The target was an AbiEi antitoxin C-terminal domain-containing protein from Lachnospiraceae, possibly represented here by a single domain. Its binding site consisted mainly of loops, where hydrophobic side chains lay beside acidic ones.

Target sequence: MEMNQLQSLLPKPGWIFTKNEFADLIHEVNPQYSERSVYWLLRKLQQENKIQKLGKNIFEAVCQEKQKMPYTYEHSSEWNQIVSGIEKEYPLVDFQAWELIQLNEFVNHQIAHNTVFIEVEAMLEEAVFHTLKSKFPCVLLFPSEETFYRYRSPEQTIVILKLISEAPKPVGQPYSAPLEKLLVDLFSRKLTGHLIERAEYPSVYEETFSKYLIDQKKMFRYARRRGVEEEMKELIRTSTNIKLITKER

Starting sequence of the 70-residue minibinder: VTRVERTALRLKHVIQAFMKFLATDAGPEEYYLYESREDIGDGFIDRIEELLEELRQAIEDAENGDDDDN

This is the structural model for those sequences.
């Protein structure tokens, strides 16, 4: 099968599809194609930059002018000091960290006052809180919205929260929460919803999906765990041009 | 660091936190404002049981040659 013929079988640029959906398309043209040949065709399309792998058996048809990148962030010195302090006191503890100013890449209303969120595995949140409280002036453990606004520092606030099991794990940057998780937490964390205006959410979603590789399977699995999947899908469908996967398997 | 070593250290951290919790007779700490002392204690027990099962699985995987190097 020539590359031009193969490319004509791909859905519109930006469409996200599974290996099985691609196999169905191939088999409509040639029912005799083997599973090994389907894998080979996917690899060839990746080598030609016609698709990008987003996760296990999930791909995106690439717009020629817009290749997406893995997300990384050059974290603040404060974030690095906080993370190092936790790691030194609690080697190998399971935690994730992110900072509010990461969202400045994606929002129109710029965030002036940073907050560092530290999400810690069950039953170690207080231990980490005590460690950080001894080193930093503004550390809040499970704050209510009222407590947060009453005690936040204009310079920086550290907020300690529970790390939910099934949260997407850091990739490439130790302890740095992945975009898939942050996108869900816009809906699943009440405090985040108070810090980032709901009107900014379409921009956050559009900018992240246009620039970075997002594994929708991991993202929506976590969204289901958090009970916000349908609210997220509604926003995406009504307020963005992002194409959602049709089959997660 | 193997998955066995990582899991064992995480279990140690939780047990140490539990021992500190048991050493106090006070009600819920300020930091756990919305939970009773009994609920916090049950939480420690549940977490320890989870980590013990993770450790058992990590040991079984290591014996079968599926070591985790992180």
């Amino acid at each position: 099968m020539e590359m031009n013929q193969l490319q004509s079988l791909l859905p519109k640029p930006g469409w996200i599809f599974t290996k099985n959906e691609f196999a169905d398309l191939i088999h409509e043209v040639n029912p005799q194609y083997s599973e090994r040949s389907v894998y080979w065709l996917l690899r060839k399309l990746q080598q030609e930059n016609k698709i990008q792998k987003l996760g296990k058996n999930i791909f995106e048809a690439v717009c020629q002018e817009k290749q997406k990148m893995p997300y990384t962030y050059e974290h603040s010195s404060e974030w690095n000091q906080i993370v190092s302090g936790i790691e030194k006191e609690y080697p190998l503890v399971d935690f994730q960290a992110w900072e509010l100013i990461q969202l400045n890449e994606f929002v129109n209303h710029q965030i002036a006052h940073n907050t560092v969120f530290i999400e810690v595995e069950a039953m170690l949140e207080e231990a980490v809180f005590h460690t950080l409280k001894s080193k930093f002036p503004c550390v809040l453990l499970f704050p209510s919205e009222e407590t947060f606004y009453r005690y936040r520092s204009p310079e920086q606030t550290i907020v300690i929260l529970k790390l939910i099991s099934e949260a997407p794990k850091p990739v490439g940057q130790p302890y740095s929460a992945p975009l898939e998780k942050l996108l869900v937490d816009l809906f699943s964390r009440k405090l985040t919803g108070h810090l980032i205006e709901r009107a900014e959410y379409p921009s956050v979603y559009e900018e992240t999906f246009s620039k970075y590789l997002i594994d929708q399977k991991k993202m929506f699995r976590y969204a289901r765990r958090r009970g916000v999947e349908e609210e997220m899908k509604e926003l995406i469908r009504t307020s963005t041009n992002i194409k959602l996967i049709t089959k997660e398997r | 660091v193997t998955r066995v070593e990582r899991t064992a250290l995480r279990l140690k951290h939780v047990i140490q936190a539990f021992m500190k919790f048991l050493a106090t007779d006070a009600g819920p700490e300020e930091y756990y404002l919305y939970e009773s002392r009994e609920d916090i204690g049950d939480g420690f027990i549940d977490r320890i049981e989870e980590l013990l099962e993770e450790l058992r699985q990590a040991i079984e995987d290591a014996e079968n040659g599926d070591d985790d190097d992180n």

All structures and outcomes described here were computed by a structure prediction model rather than measured, and real binding may differ.

In the starting design, the binder's first helix lay across two target segments, Tyr90 to Asp94 and Glu121 to Leu124. Its second helix met target Glu121, Ala122 and Met123, while the intervening loop reached target Glu126 and Phe142. Each trial was built on and compared with the baseline, the best design up to that point. Substitutions were always made in the binder.

In trial 1, p.Val1Thr/p.Arg47Trp was predicted to be a strongly affinity-reducing change. In the baseline, the binder's N-terminal Val1 rested on target Leu92, while Arg47 in the second helix formed a salt bridge with target Glu121 and lay against Ala122 and Met123. Tryptophan cannot supply that positive charge, which may have contributed to the loss. The variant could not be placed reliably on the target, so its own contacts were unknown.

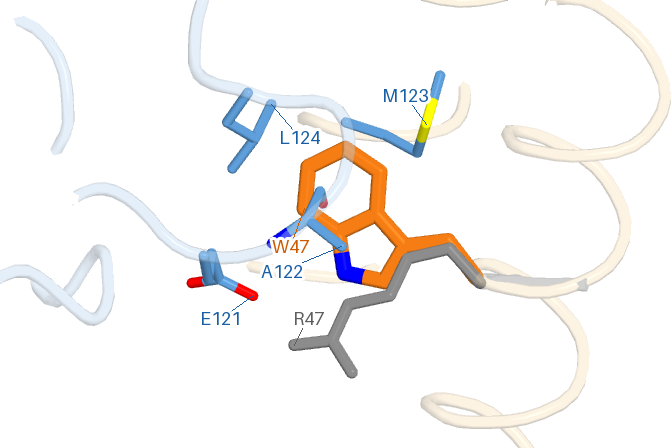
Binder p.Arg47Trp is overlaid on the baseline pose, with the old side chain in gray, the new one in orange and target Glu121 to Leu124 in blue. In every panel, a dashed line is a polar contact in that particular model; the text goes by what most predictions agree on, which may be fewer bonds.

In trial 2, p.His13Val/p.Tyr31Ile sharply lowered predicted binding. His13, in the binder's first helix, had touched target Tyr90 and Leu124 and hydrogen-bonded to the backbone of Pro91. Tyr31, in the binder's loop, had leaned on target Glu126. No dependable complex emerged, but both substitutions exchanged a ring for a shorter, branched side chain that may have failed to reach these partners.

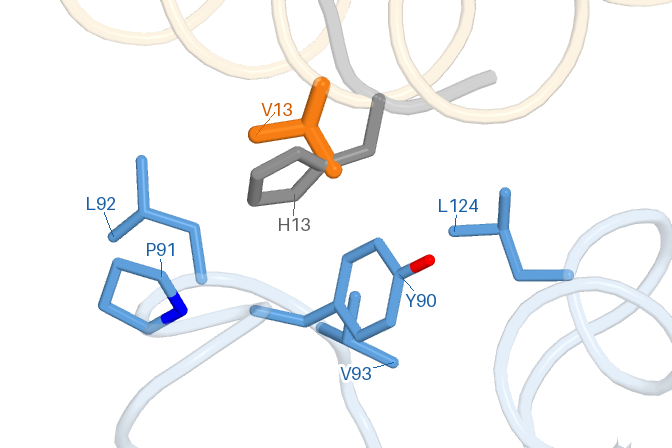
Binder p.His13Val is shown with target Tyr90 to Val93 and Leu124.

Trial 3, p.Arg47Gln/p.Leu51Phe, gave a large loss in computed affinity. Glutamine removed the charge that had paired binder Arg47 with target Glu121, and phenylalanine added bulk one helical turn away, where Leu51 had only grazed the same glutamate. The variant's binding geometry was uncertain, although losing the salt bridge was again a plausible cause.

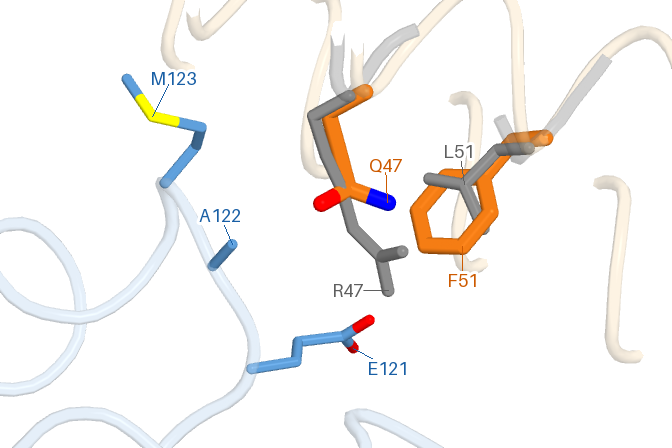
Binder p.Arg47Gln/p.Leu51Phe is shown beside target Glu121, Ala122 and Met123.

In trial 4, p.Leu9Ser/p.Glu30Gln was an affinity-enhancing change in the modelled complex. Leu9 in the binder's first helix had packed against target Pro91 and Leu92. Serine kept the Leu92 contact and hydrogen-bonded to the Pro91 backbone, illustrating how a small hydroxyl group can satisfy an exposed loop carbonyl. In the binder's loop, Glu30 had lacked a steady partner, whereas Gln30 brushed target Glu126 and Leu141. Removing a negative charge near that glutamate may also have helped, and the two effects could not be separated. Although binder Arg6 lost its salt bridge to target Asp94, this variant became the baseline.

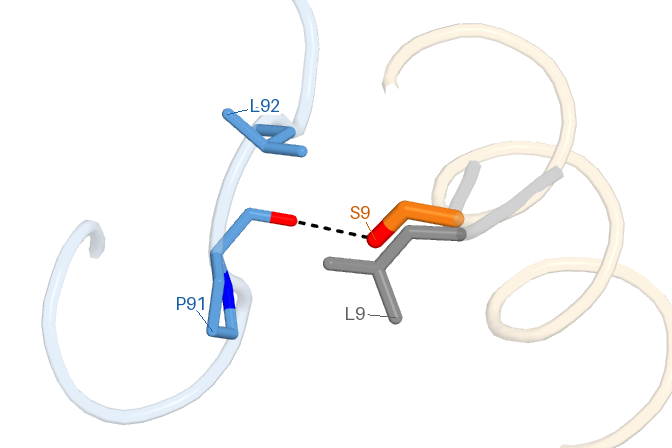
Binder p.Leu9Ser is shown with target Pro91 and Leu92.

In trial 5, p.Leu33Glu/p.Ile40Phe kept predicted binding about steady. Glutamate at binder loop position 33 lay against target Phe142, as leucine had. In the second helix, Phe40 packed against target Met123, which isoleucine had scarcely reached, but binder Arg47 lost contact with target Ala122. Small gains and losses may have cancelled, and neither substitution was retained.

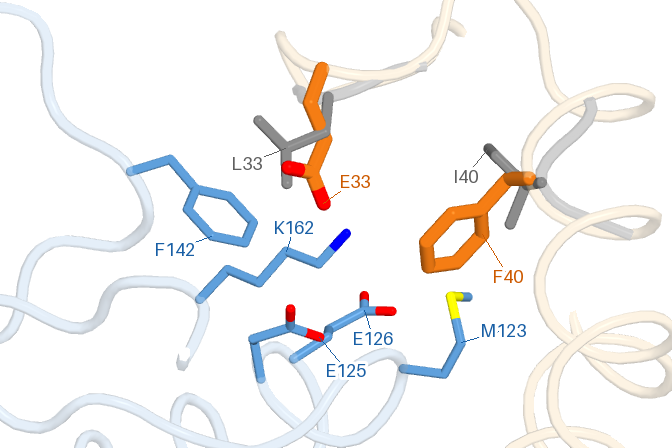
Binder p.Leu33Glu/p.Ile40Phe is shown among target residues including Met123, Glu126 and Phe142.

Trial 6, p.Ala17Ser/p.Phe44Asn, produced a large loss in predicted affinity. Ala17 in the binder's first helix had lightly touched target Met123 and Leu124, and Phe44 in the second helix had pressed against that methionine. The model found no reliable arrangement for the variant. Polar side chains were probably poor partners for this hydrophobic patch, since burying them costs their hydrogen bonds to water.

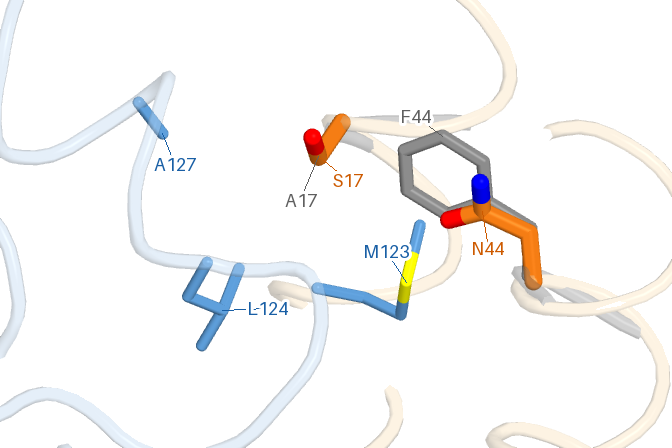
Binder p.Ala17Ser/p.Phe44Asn is overlaid on the baseline pose near target Met123, Leu124 and Ala127.

In trial 7, p.Ala17Met/p.Phe44Val was computed to be a strongly affinity-reducing change. Both binder positions remained hydrophobic, yet no trustworthy complex resulted, so hydrophobicity alone appeared insufficient. Methionine may have crowded the space beside target Met123 and Leu124, or valine may have been too short to replace the phenylalanine ring.

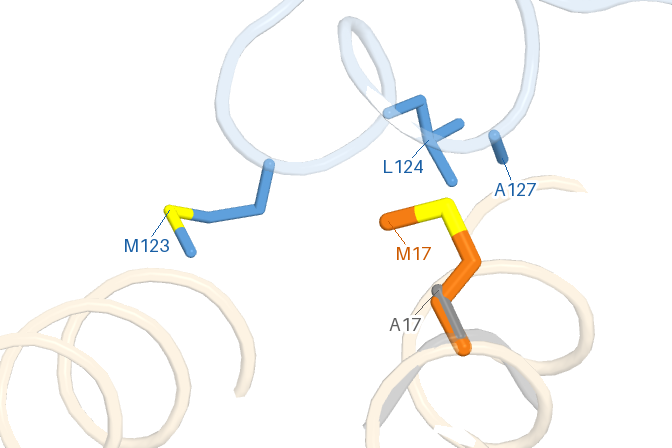
Binder p.Ala17Met is superimposed on the baseline pose beside target Met123, Leu124 and Ala127.

In trial 8, p.Arg6Asn/p.Gly43Glu lowered modelled binding. Asn6 in the binder's first helix preserved arginine's contact with target Leu92, and Glu43 in the second helix packed against target Met123, which glycine had only skimmed. These contacts did not explain the decline. One possibility was electrostatic, as both substitutions made the binder more negative opposite an acidic site.

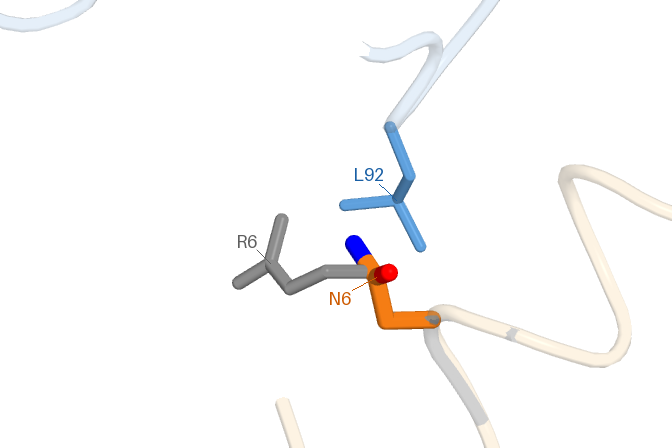
Binder p.Arg6Asn is shown next to target Leu92.

Trial 9, p.Tyr32Ile/p.Ile40Tyr, gave a gain in predicted affinity. Binder loop residue Tyr32 had rested on target Leu141 in the current baseline, whereas isoleucine settled against Phe142. Binder Tyr40 turned a marginal contact with target Met123 into full packing and added a hydrogen bond to Glu126. Tyrosine seemed suited to this boundary, offering a ring to the methionine and a hydroxyl to the carboxylate, although its contribution was not isolated. Binder Arg47 lost a hydrogen bond to the backbone of target Ala122, but both substitutions were carried forward.

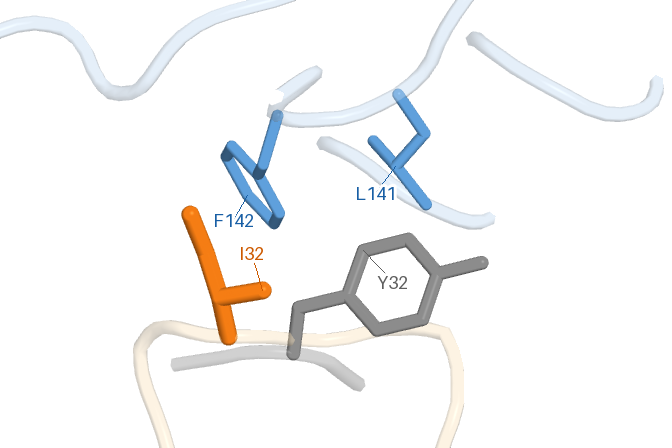
Binder p.Tyr32Ile is shown with target Leu141 and Phe142.

In trial 10, p.Arg6Met/p.Arg47Glu was a strongly affinity-reducing change in the prediction. Binder Arg6 had touched target Leu92, and binder Arg47 had still paired with target Glu121. The variant's placement was unresolved, but reversing the charge at position 47 would be expected to turn attraction into repulsion.

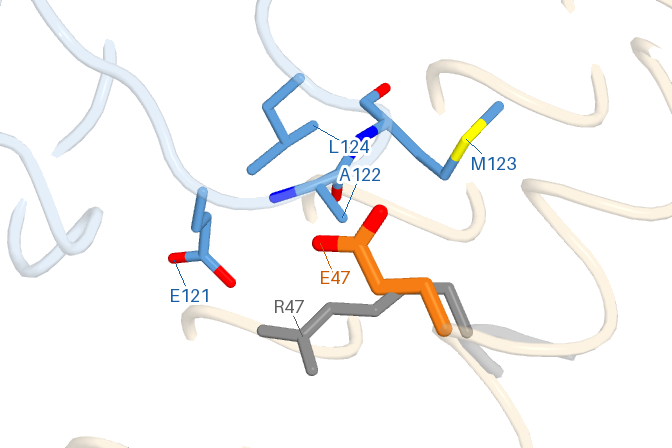
Binder p.Arg47Glu is overlaid on the baseline pose near target Glu121 to Leu124.

In trial 11, p.Ile32Pro/p.Tyr34Phe left computed binding essentially unchanged. Both binder loop positions kept their partners, with Pro32 against target Phe142 and Phe34 against target Met123. This suggested that nonpolar contact mattered more here than the tyrosine hydroxyl. The baseline stayed as it was.

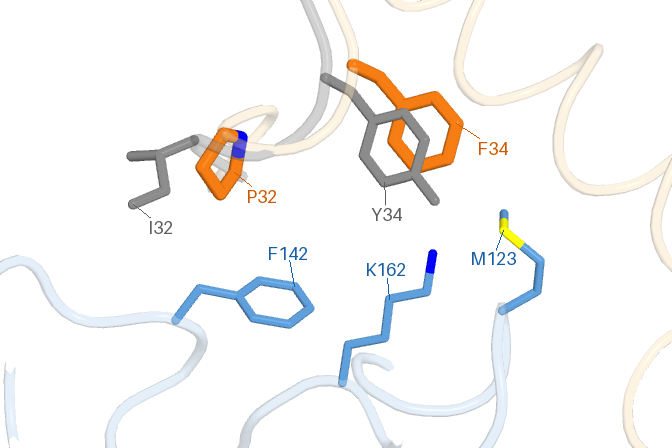
Binder p.Ile32Pro/p.Tyr34Phe is shown with target Met123, Phe142 and Lys162.

Trial 12, p.Glu5Met/p.His13Leu, brought a loss in predicted affinity. In the binder's first helix, Glu5 had grazed target Leu92, while methionine found no steady partner. Leu13 kept histidine's contacts with target Tyr90 and Leu124 but lost the Val93 contact and the hydrogen bond to Pro91. Binder Ser9 also lost its bond to that proline. Leucine may have surrendered polar interactions without adding compensating packing.

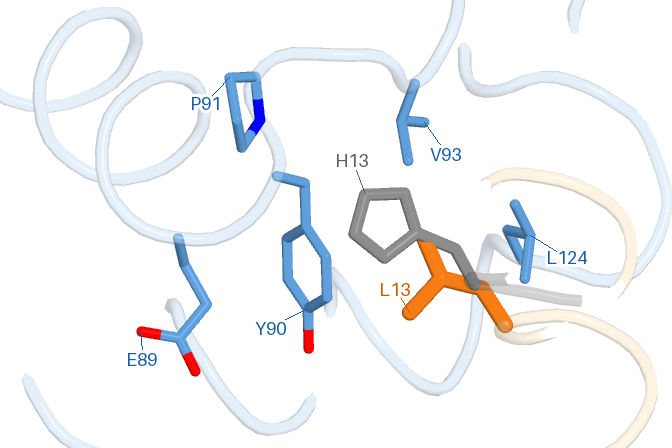
Binder p.His13Leu is shown among target residues including Tyr90, Pro91, Val93 and Leu124.

In trial 13, p.Arg6Ile/p.Phe44Leu was predicted to be a strongly affinity-reducing change. The original side chains had contacted target Leu92 and Met123, respectively, and their replacements could not be located with confidence. Even leucine may have been an inadequate substitute for an aromatic ring against methionine, though losing the arginine could also have contributed.

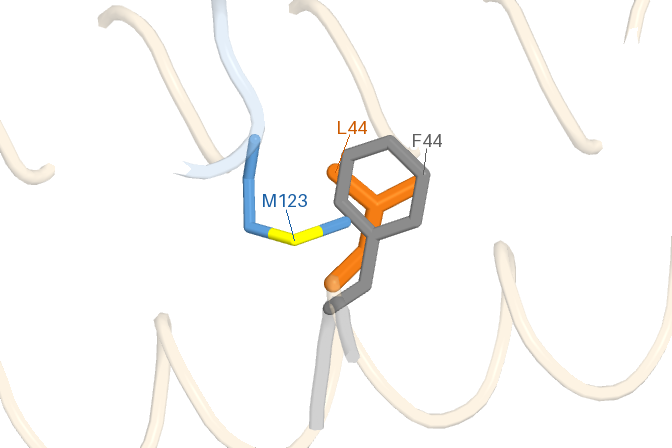
Binder p.Phe44Leu is shown beside target Met123.

In trial 14, p.Arg10Trp/p.Ile32Val greatly lowered expected binding. Arg10 in the binder's first helix had formed a salt bridge with target Glu121, and binder Ile32 had touched target Phe142. No credible binding mode remained. Replacing the charge with a bulky neutral ring seemed a likelier cause than shortening the loop side chain, but neither was tested alone.

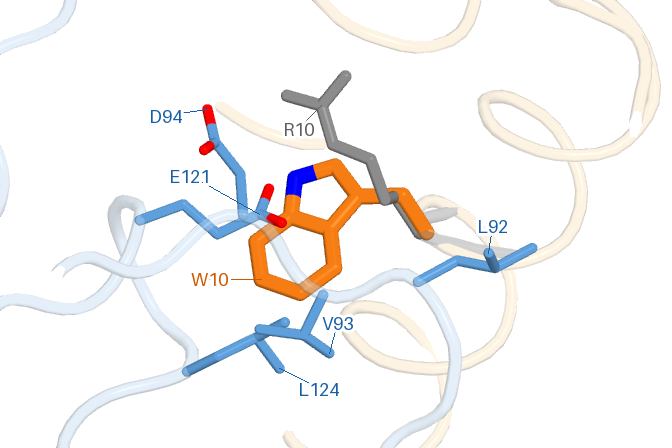
Binder p.Arg10Trp is superimposed on the baseline pose near target residues including Asp94 and Glu121.

Trial 15, p.Tyr34Val/p.Tyr40Arg, resulted in a loss of modelled affinity. Both binder tyrosines had packed against target Met123. Val34 made no steady contact, and Arg40 exchanged its predecessor's packing and hydrogen bond for a salt bridge with target Glu126. The new charge pair apparently could not make up for removing two rings from around the methionine.

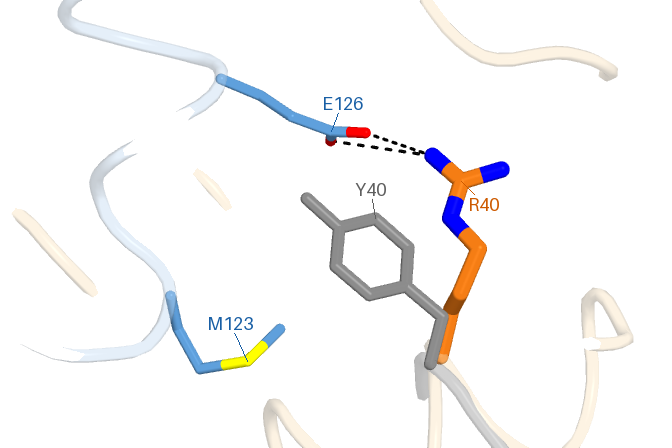
Binder p.Tyr40Arg is shown with target Met123 and Glu126.

In trial 16, p.Ser9Thr/p.Phe44Arg was a strongly affinity-reducing change according to the model. Threonine retained a hydroxyl, but without a reliable complex it was unclear whether serine's interactions with target Pro91 and Leu92 survived. Arginine put a charge where binder Phe44 had met target Met123. Every replacement of that phenylalanine had accompanied a large loss, suggesting a need for its ring.

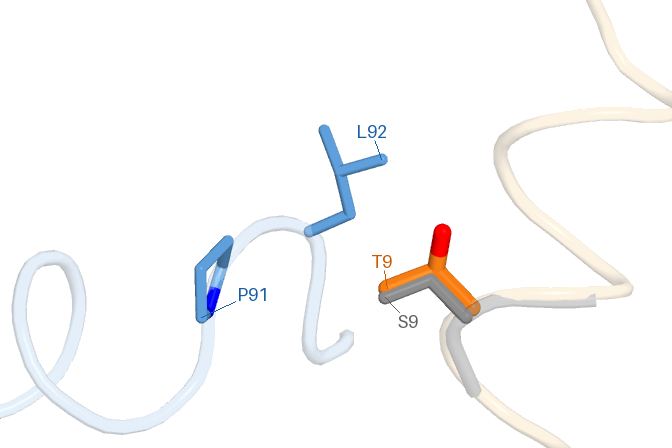
Binder p.Ser9Thr is shown beside target Pro91 and Leu92.

In trial 17, p.Arg3Lys/p.His13Phe raised predicted binding. At position 3 in the binder's first helix, neither arginine nor lysine steadily contacted the target. Phe13 retained histidine's contacts with target Tyr90, Val93 and Leu124, and packed against Pro91 in place of the hydrogen bond. A broad, flat ring may have filled this hydrophobic surface better than histidine, leucine or valine, although an effect of Lys3 could not be excluded. Both substitutions were kept.

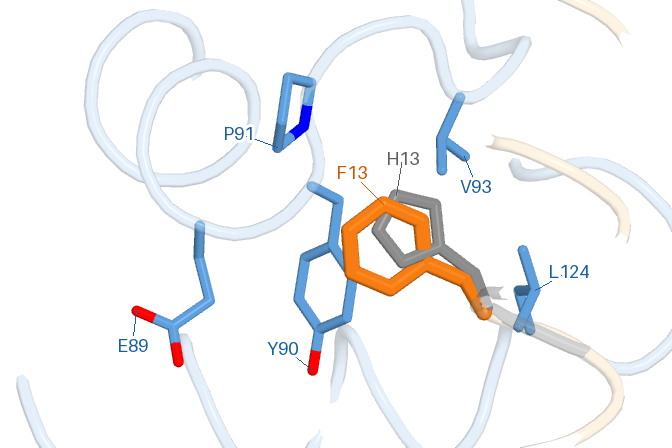
Binder p.His13Phe is shown among target residues including Tyr90, Pro91, Val93 and Leu124.

The best design overall was therefore p.Arg3Lys/p.Leu9Ser/p.His13Phe/p.Glu30Gln/p.Tyr32Ile/p.Ile40Tyr. It was predicted to bind far better than the starting design, and its interface was modelled with confidence.

Final sequence: VTKVERTASRLKFVIQAFMKFLATDAGPEQYILYESREDYGDGFIDRIEELLEELRQAIEDAENGDDDDN

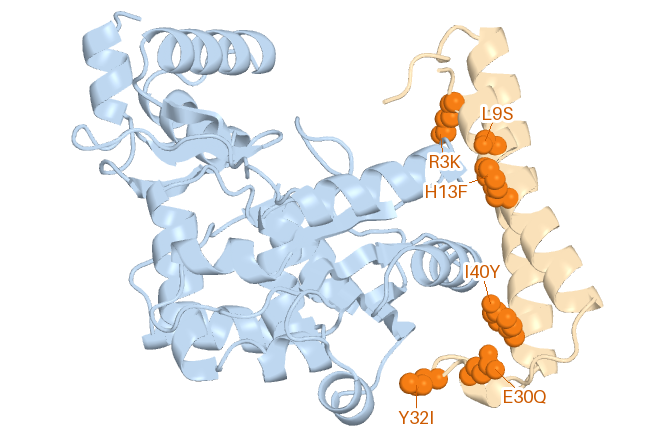
The final complex is shown with the target in pale blue, the binder in pale orange and the side chains that differ from the start as orange spheres.

Taken together, and allowing for substitutions having come in pairs, the predictions favored aromatic packing flanked by specific polar contacts. On the binder's first helix, they favored phenylalanine at position 13 against target Tyr90, Pro91, Val93 and Leu124, and a small hydrogen-bond donor at position 9 for the Pro91 backbone. Around target Met123 they favored rings at binder positions 34, 40 and 44, with Tyr40 joining Tyr31 in hydrogen bonding to target Glu126. Arginines at binder positions 10 and 47 complemented target Glu121, while binder positions 32 and 33 tolerated some variety against target Phe142. The predictions disfavored variants that removed either of those arginines, replaced the rings at positions 13 or 44 with nonaromatic side chains, or traded packing around target Met123 for an extra salt bridge.